# Shaping a minibinder for a Flavobacteriaceae lipocalin-like protein

A surface made largely of β-strands asks a binder to cover exposed aromatic and aliphatic side chains while accommodating the charged groups among them. This site, on a lipocalin-like domain-containing protein from Flavobacteriaceae, posed that problem to a 70-residue minibinder. All structures and binding outcomes described here were predicted from models of the complex, not measured.

Target sequence: MKNTILLTFIFLLFTSISCEKADGIASELQGNAIIGTWNRIDEIPSGGIREDYRYFDVETLHTFELDGTYTYKVNYYGFKDENLNELMGQSENKGTFEVYNDSVFMRVCENTSWEKGFKPKPETIQLNGEAYGNRFIIKKETLTLYYISYPADAPVQTQMSFKRVE

Starting binder: MELDLTDPKIREELLKEVEKARKEEKKKRGGSSDPIILFKVDFKGFEFEVIPVEAPGQSKDFIFIQPLNN

In silico complex, binder last:
Amino acid sequence: MKNTILLTFIFLLFTSISCEKADGIASELQGNAIIGTWNRIDEIPSGGIREDYRYFDVETLHTFELDGTYTYKVNYYGFKDENLNELMGQSENKGTFEVYNDSVFMRVCENTSWEKGFKPKPETIQLNGEAYGNRFIIKKETLTLYYISYPADAPVQTQMSFKRVE
Amino acid sequence: MELDLTDPKIREELLKEVEKARKEEKKKRGGSSDPIILFKVDFKGFEFEVIPVEAPGQSKDFIFIQPLNN
Repeated sequence: MKNTILLTFIFLLFTSISCEKADGIASELQGNAIIGTWNRIDEIPSGGIREDYRYFDVETLHTFELDGTYTYKVNYYGFKDENLNELMGQSENKGTFEVYNDSVFMRVCENTSWEKGFKPKPETIQLNGEAYGNRFIIKKETLTLYYISYPADAPVQTQMSFKRVE
Repeated sequence: MELDLTDPKIREELLKEVEKARKEEKKKRGGSSDPIILFKVDFKGFEFEVIPVEAPGQSKDFIFIQPLNN
């Protein structure tokens, strides 16, 4: 009896190490300029569906909410000869974030994605909350994130800019 | 002739071919620091377009895979 209770208690403590819901940090984020939604649209040339399909629009959105919730969403828009601007797929990371000085730190807790043809039914995957950070600068309605990318498996200083959605 | 992309085994095999093609694309570019924004994969007689999208600062990209129709 006692040994069973002790093992259960220890097991429950270890299971709480994974990604947790944010709690109680909204007041520290009030007034921070990063709060809100920021997007970026890139046009990707495509050999597409036959010769009538010329490109995708890829929209990426960062959302930082007062309750400490972070969302990163990717929308894939395709063009067909009969249907312009069709949403062909979507991937969304959800998690938590914190701001310290001019850096934002994010922890991804789940992903939900679907795409026409490959994965038409949305699937949600729980993640272990990999943490990462970006230095950021906000000027007027533009958010710039700074990070290291690995385009040829070697580190490259990189930046990406987003516009406030309004 | 039909490929069932809702089958988890088929999806796993396709994803393996996608990663292999991504490596080949990086090799073709000779170590360029330009991001890969589009590449193609042949899988079981079908051609696919793959669009990787960076998540700033994360170790893994998002990918979008679309079959090319004839």

Each step made one or two replacements in the running best and was compared against it.

## Step 1: Arg22→Tyr and Glu49→Met

Together, Arg22→Tyr in the binder's first helix and Glu49→Met in its second strand were predicted to strengthen binding. Position 22 had no steady target contact before or after. Glu49 had hydrogen-bonded to target Ser46 and the Gly47 backbone, whereas Met49 packed against target Ile49, Arg50 and Phe56. Binder Leu38 and Leu68 joined the same patch, although binder Lys26 lost its salt bridge to target Asp153.

A flexible, nonpolar side chain plausibly suited this patch better than a carboxylate, but neither replacement was tested alone. Both entered the running best.

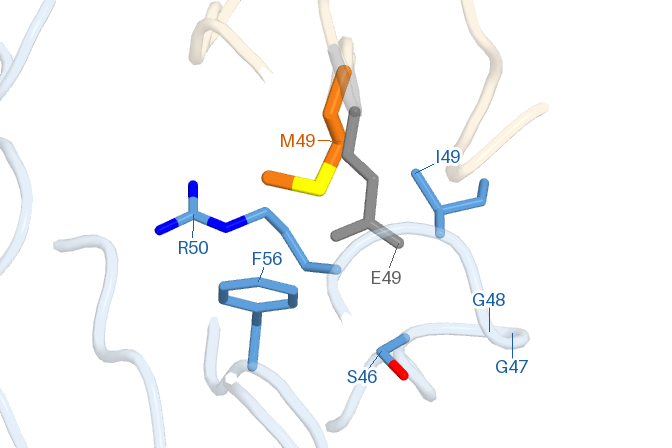
Glu49→Met beside target Ser46, Ile49, Arg50 and Phe56, with the old side chain gray, the new one orange and target residues blue. Only one of the repeated predictions is pictured each time, with dashes for its possible hydrogen bonds; the text counts only contacts that most of the models share.

## Step 2: Ile65→Val

Ile65→Val, in the third strand, made the binder far less likely to bind, by the model. Ile65 had packed against target Phe118 while its backbone hydrogen-bonded to Glu115. The variant could not be placed on the target with confidence. Valine offers the same backbone but one less carbon, so the extra reach toward Phe118 may have mattered. Isoleucine stayed.

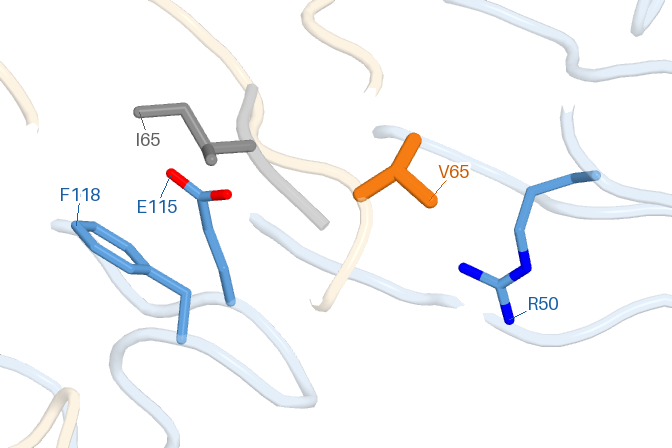
Ile65→Val laid onto the earlier pose, near target Arg50, Glu115 and Phe118.

## Step 3: Ile51→Ser

Ile51→Ser, in the second strand, was predicted to weaken binding greatly. Isoleucine had rested against target Phe56 and Tyr76, and with serine no reliable complex emerged. A small, polar side chain would probably leave those aromatic rings poorly covered. The running best was unchanged.

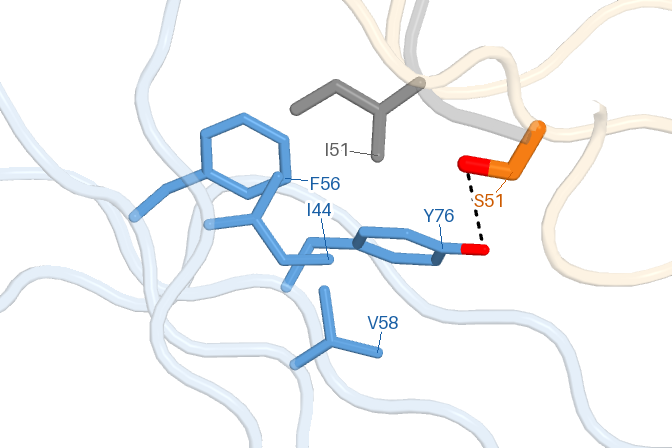
Ile51→Ser among target Ile44, Phe56, Val58 and Tyr76.

## Step 4: Lys26→Arg

With Lys26→Arg in the first helix, the binder was predicted to bind more weakly. Lysine had hydrogen-bonded to the backbone of target Tyr150 and lain along Pro151, Ala152 and Asp153. Arginine held no steady contact, and the binder shifted. Some new packing appeared, but binder Arg11 lost its salt bridge to target Glu123 and binder Ile51 left target Phe56.

Keeping the charge was not enough, perhaps because the broad guanidinium group fitted this loop less well than lysine's slender chain. Lysine was retained.

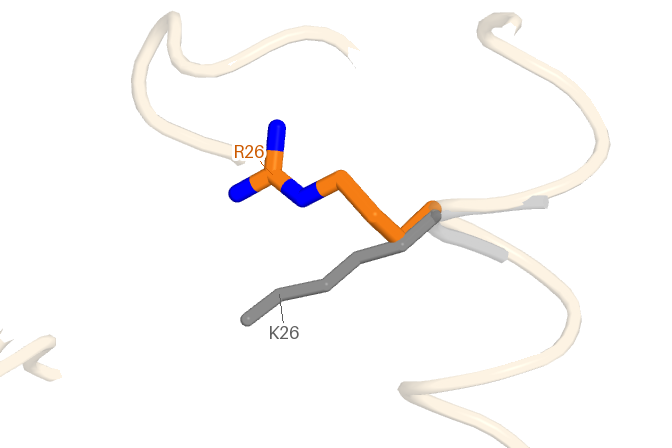
Lys26→Arg with the old binder laid onto the new pose, where no target residue is close enough to be drawn.

## Step 5: Glu54→Asp and Gln66→Met

Combining Glu54→Asp, in the loop after the second strand, with Gln66→Met in the third strand was predicted to be harmful. Asp54 kept the hydrogen bond to target Tyr147, but the backbone bond to Tyr72 disappeared. Met66 still packed on target Met88 and added Arg50, while giving up glutamine's hydrogen bond to the Lys116 backbone.

Either lost bond could have contributed, and new contacts from binder Gln58 to target Tyr70 and Tyr72 evidently did not compensate. The pair was dropped.

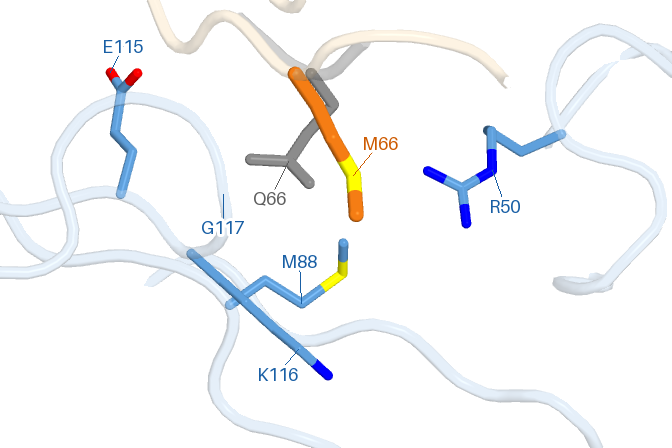
Gln66→Met near target Arg50, Met88 and Lys116.

## Step 6: Leu15→Lys and Ile65→Val

The model rated a binder carrying Leu15→Lys in the first helix and Ile65→Val in the third strand much less likely to bind. Both original residues had packed against target Phe118, and the variant had no dependable placement. A charge beside that ring could be unfavorable, but Val65 alone had already produced this outcome, so the effect of Lys15 remained unknown. Neither was kept.

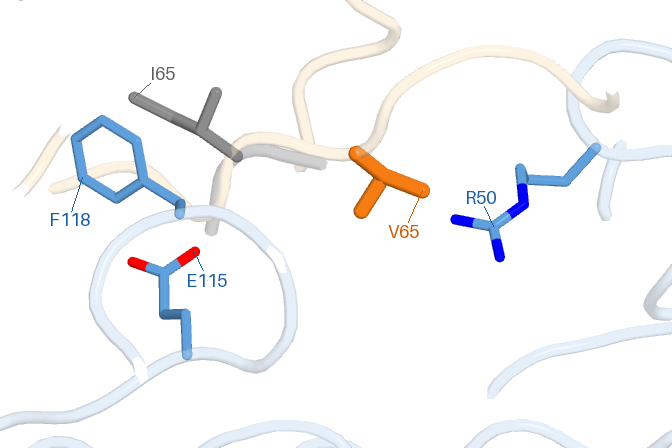
Ile65→Val superimposed on the earlier pose, beside target Glu115 and Phe118.

## Step 7: Ile51→Val and Gln66→His

Ile51→Val and Gln66→His, in the second and third strands, brought a large drop in predicted binding. No convincing complex formed. Valine might have fallen short of target Phe56 and Tyr76, consistent with the serine result. Alternatively, a rigid histidine ring might have fitted poorly where glutamine had met target Met88 and Lys116. The causes could not be separated, and the running best stood.

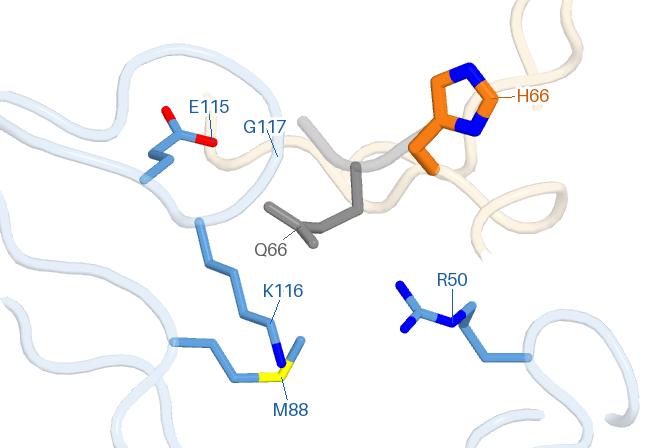
Gln66→His laid onto the earlier pose, near target Arg50, Met88 and Lys116.

## Step 8: Lys26→Arg and Phe64→Tyr

Lys26→Arg in the first helix, paired with Phe64→Tyr in the third strand, was predicted to weaken binding. Arg26 again had no steady contact, and the binder again shifted and lost its salt bridge to target Glu123. Phe64 had packed against target Tyr76 and Glu115, while Tyr64 kept only Glu115. Because Arg26 alone had been unfavorable, the added hydroxyl could not be blamed with any certainty. Both were discarded.

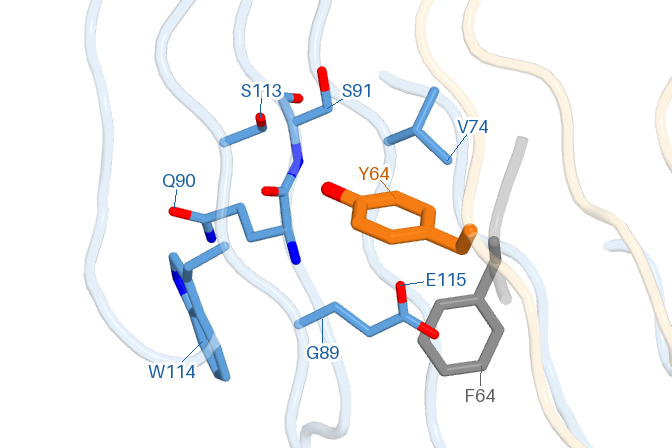
Phe64→Tyr near target Val74, Gly89, Ser91 and Glu115.

## Step 9: Leu38→Met and Phe64→Leu

A binder with Leu38→Met, in the loop before the first strand, and Phe64→Leu in the third strand was predicted to bind far more weakly. Leu38 had touched target Ser46 and Ile49, and Phe64 had lain against Tyr76 and Glu115. The model could not dock the variant confidently. Both replacements remained nonpolar, which suggested that shape mattered, although at which position was unclear. Neither was carried forward.

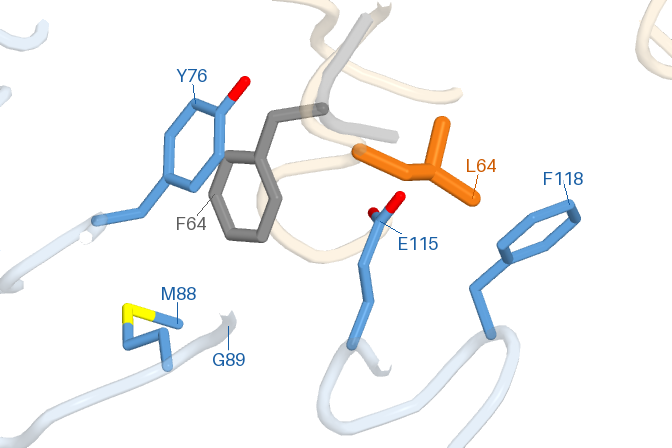
Phe64→Leu laid onto the earlier pose, near target Tyr76, Met88 and Glu115.

## Step 10: Ser33→Trp and Leu68→Gln

Two loop replacements, Ser33→Trp and Leu68→Gln, were together predicted to be very harmful. Ser33 had sat against target Val156, and Leu68 against target Ile49 and Arg50. The variant's position on the target was left uncertain. Tryptophan may have been too bulky, or glutamine too polar for the patch it inherited. The running best did not change.

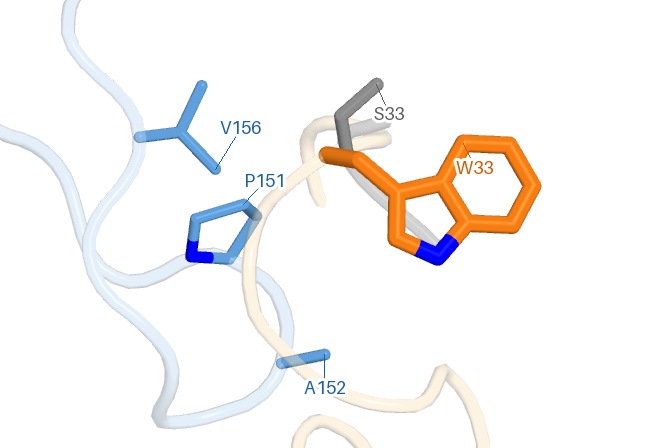
Ser33→Trp laid onto the earlier pose, beside target Pro151, Ala152 and Val156.

## Step 11: Ile36→Pro

Ile36→Pro, in the loop before the first strand, made the design more likely to bind, by the model. Isoleucine had only grazed target Pro151, whereas proline packed against Asp42 and Ile44. Nearby, binder Asp34 gained a salt bridge to target Arg40, though it also approached the like charge of Asp42.

Proline restricts the backbone and may have held this loop in a shape that met the target's strand. As the only replacement, Pro36 could take the credit, and it joined the running best.

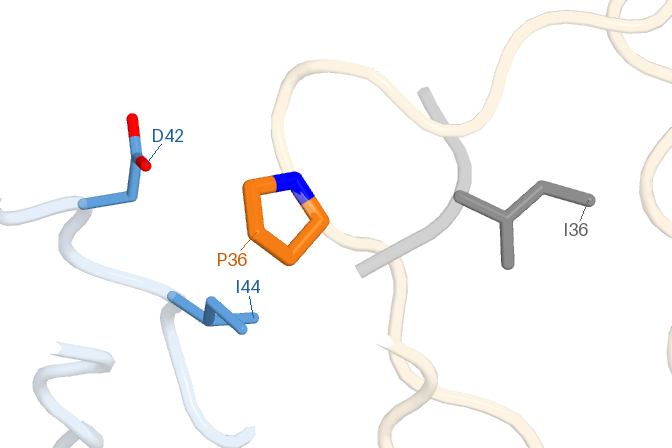
Ile36→Pro beside target Asp42 and Ile44, with the old binder laid onto the new pose.

## Step 12: Gly57→Tyr and Phe62→Trp

Predicted binding weakened sharply with Gly57→Tyr, in the loop after the second strand, and Phe62→Trp in the third strand. Gly57 had lightly brushed target Tyr132, Asn134 and Tyr147, while Phe62 had nestled among Tyr72, Val74, Ser91 and Asn93. No credible arrangement was found for the variant. Both replacements added bulk, so crowding at either position was plausible, as was the loss of glycine's backbone freedom. Both were set aside.

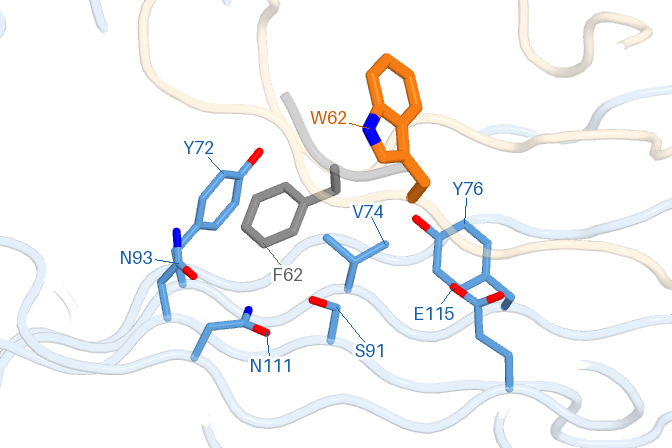
Phe62→Trp laid onto the earlier pose, among target Tyr72, Val74, Ser91 and Asn93.

## Step 13: Arg11→Trp

Arg11→Trp, in the first helix, was predicted to be strongly harmful. Arginine had done two jobs, packing against target Phe118 and Lys119 while forming a salt bridge with Glu123. The tryptophan variant had no trustworthy placement. An indole offers nonpolar surface but neither the charge nor the flexible reach, which probably explained the loss. Arginine remained.

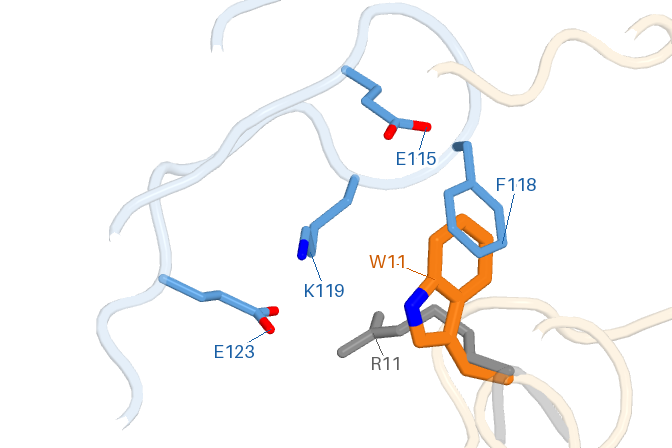
Arg11→Trp laid onto the earlier pose, near target Phe118, Lys119 and Glu123.

## Step 14: Met49→Phe and Ala55→Leu

With Met49→Phe in the second strand and Ala55→Leu in the following loop, the binder was predicted to bind much more weakly. Phe49 still met target Ile49, Arg50 and Phe56, and Leu55 still met Tyr72, so these contacts did not explain the drop. Elsewhere, binder Leu38 left target Phe56, and binder Gln58 and Gln66 lost hydrogen bonds to target Asn93 and Arg50, respectively. The larger side chains may have disturbed the surrounding fit. Neither was adopted.

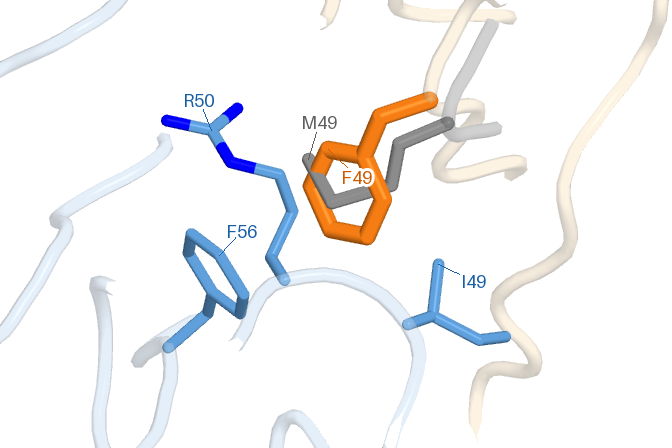
Met49→Phe against target Ile49, Arg50 and Phe56.

## Step 15: Pro35→Lys and Gln66→Met

Pro35→Lys, in the loop before the first strand, and Gln66→Met in the third strand gave a design predicted to bind more tightly. Pro35 had scarcely reached target Asp42. Lys35 formed a salt bridge with it, despite lying near the positive Arg40, and binder Asp34 no longer crowded Asp42. Binder Ser32 also gained contacts with target Ser149, Pro151 and Val156. Met66 kept the packing on target Met88 but lost glutamine's hydrogen bonds to Arg50 and the Lys116 backbone.

Better charge pairing was a reasonable explanation. Met66 had also appeared in the unfavorable pair of step 5, so its own contribution stayed unresolved. Both replacements entered the running best.

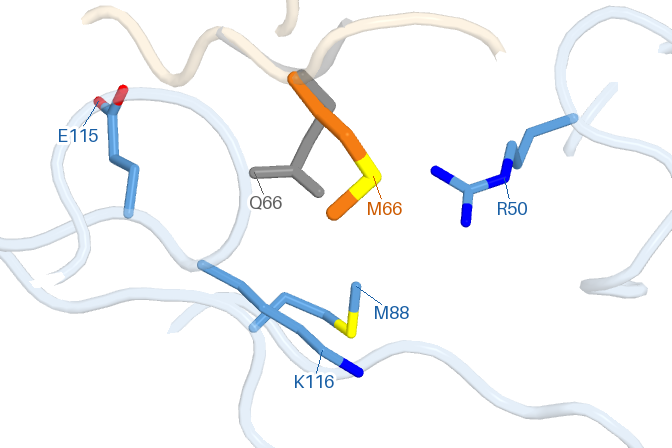
Gln66→Met beside target Arg50, Met88, Glu115 and Lys116.

## Step 16: Leu14→Met and Pro67→Ala

Leu14→Met in the first helix, with Pro67→Ala in the third strand, left the binder less likely to bind, by the model. Met14 preserved the packing on target Phe118. Pro67 had rested on target Gly117, but Ala67 only skimmed Arg50. Binder Ser32 also lost its hydrogen bond to target Ser149, and binder Arg11 its packing on Lys119. Removing proline's ring may have loosened the fit, though Met14 could have contributed. The pair was not kept.

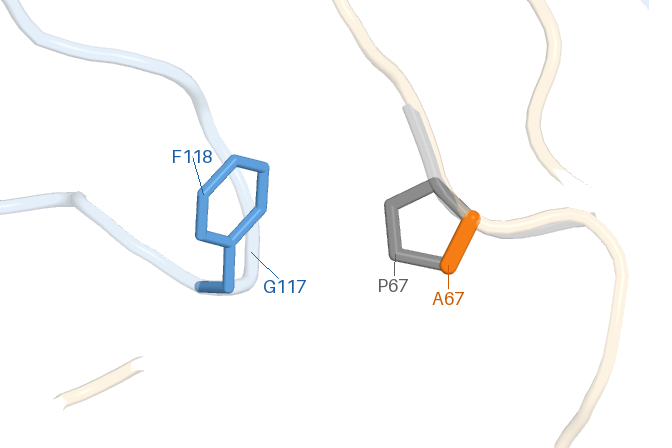
Pro67→Ala near target Gly117 and Phe118.

## The final design

The best design overall came from step 15 and carried Arg22→Tyr, Pro35→Lys, Ile36→Pro, Glu49→Met and Gln66→Met. It had a confidently modeled interface and was predicted to bind far more tightly than the starting binder.

Final binder: MELDLTDPKIREELLKEVEKAYKEEKKKRGGSSDKPILFKVDFKGFEFMVIPVEAPGQSKDFIFIMPLNN

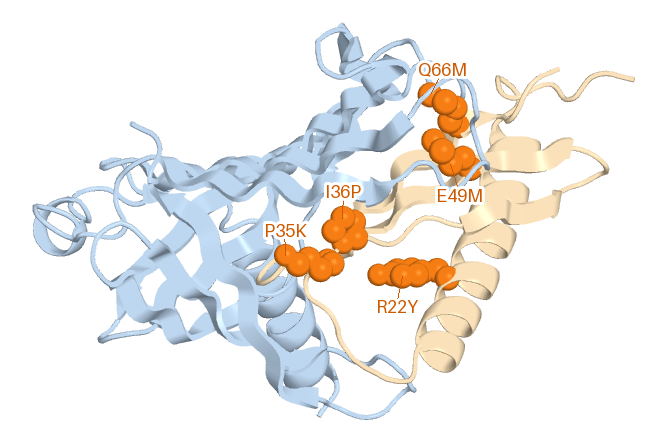
The final complex, with the target pale blue, the binder pale orange and side chains that differ from the start shown as orange spheres.

## What this target wants from a binder

The predictions favored closely fitted nonpolar side chains over the target's aromatic residues. Binder Leu5, Leu14 and Ile65 gathered around target Phe118, and Ile51 covered Phe56 and Tyr76. Both isoleucines were supported by single replacements. Binder Leu38, Met49 and Leu68 shared the patch around target Ile49, while binder Phe62 and Phe64 lay against target Tyr72 and Tyr76, respectively. Binder Glu54 and Pro56 met target Tyr147.

Around that packing, the models favored specific charged partners: binder Arg11 for target Glu123, Asp34 for Arg40, and Lys35 for Asp42. They also preferred proline at binder position 36 and lysine at 26.

The clearest things to avoid, by prediction, were shortening binder Ile51 or Ile65, trading Arg11 for tryptophan, and putting arginine at 26. Added bulk at binder positions 33, 49, 55, 57 and 62 and leucine at 64 also appeared in strongly disfavored designs, but only in pairs, so those cautions were less certain.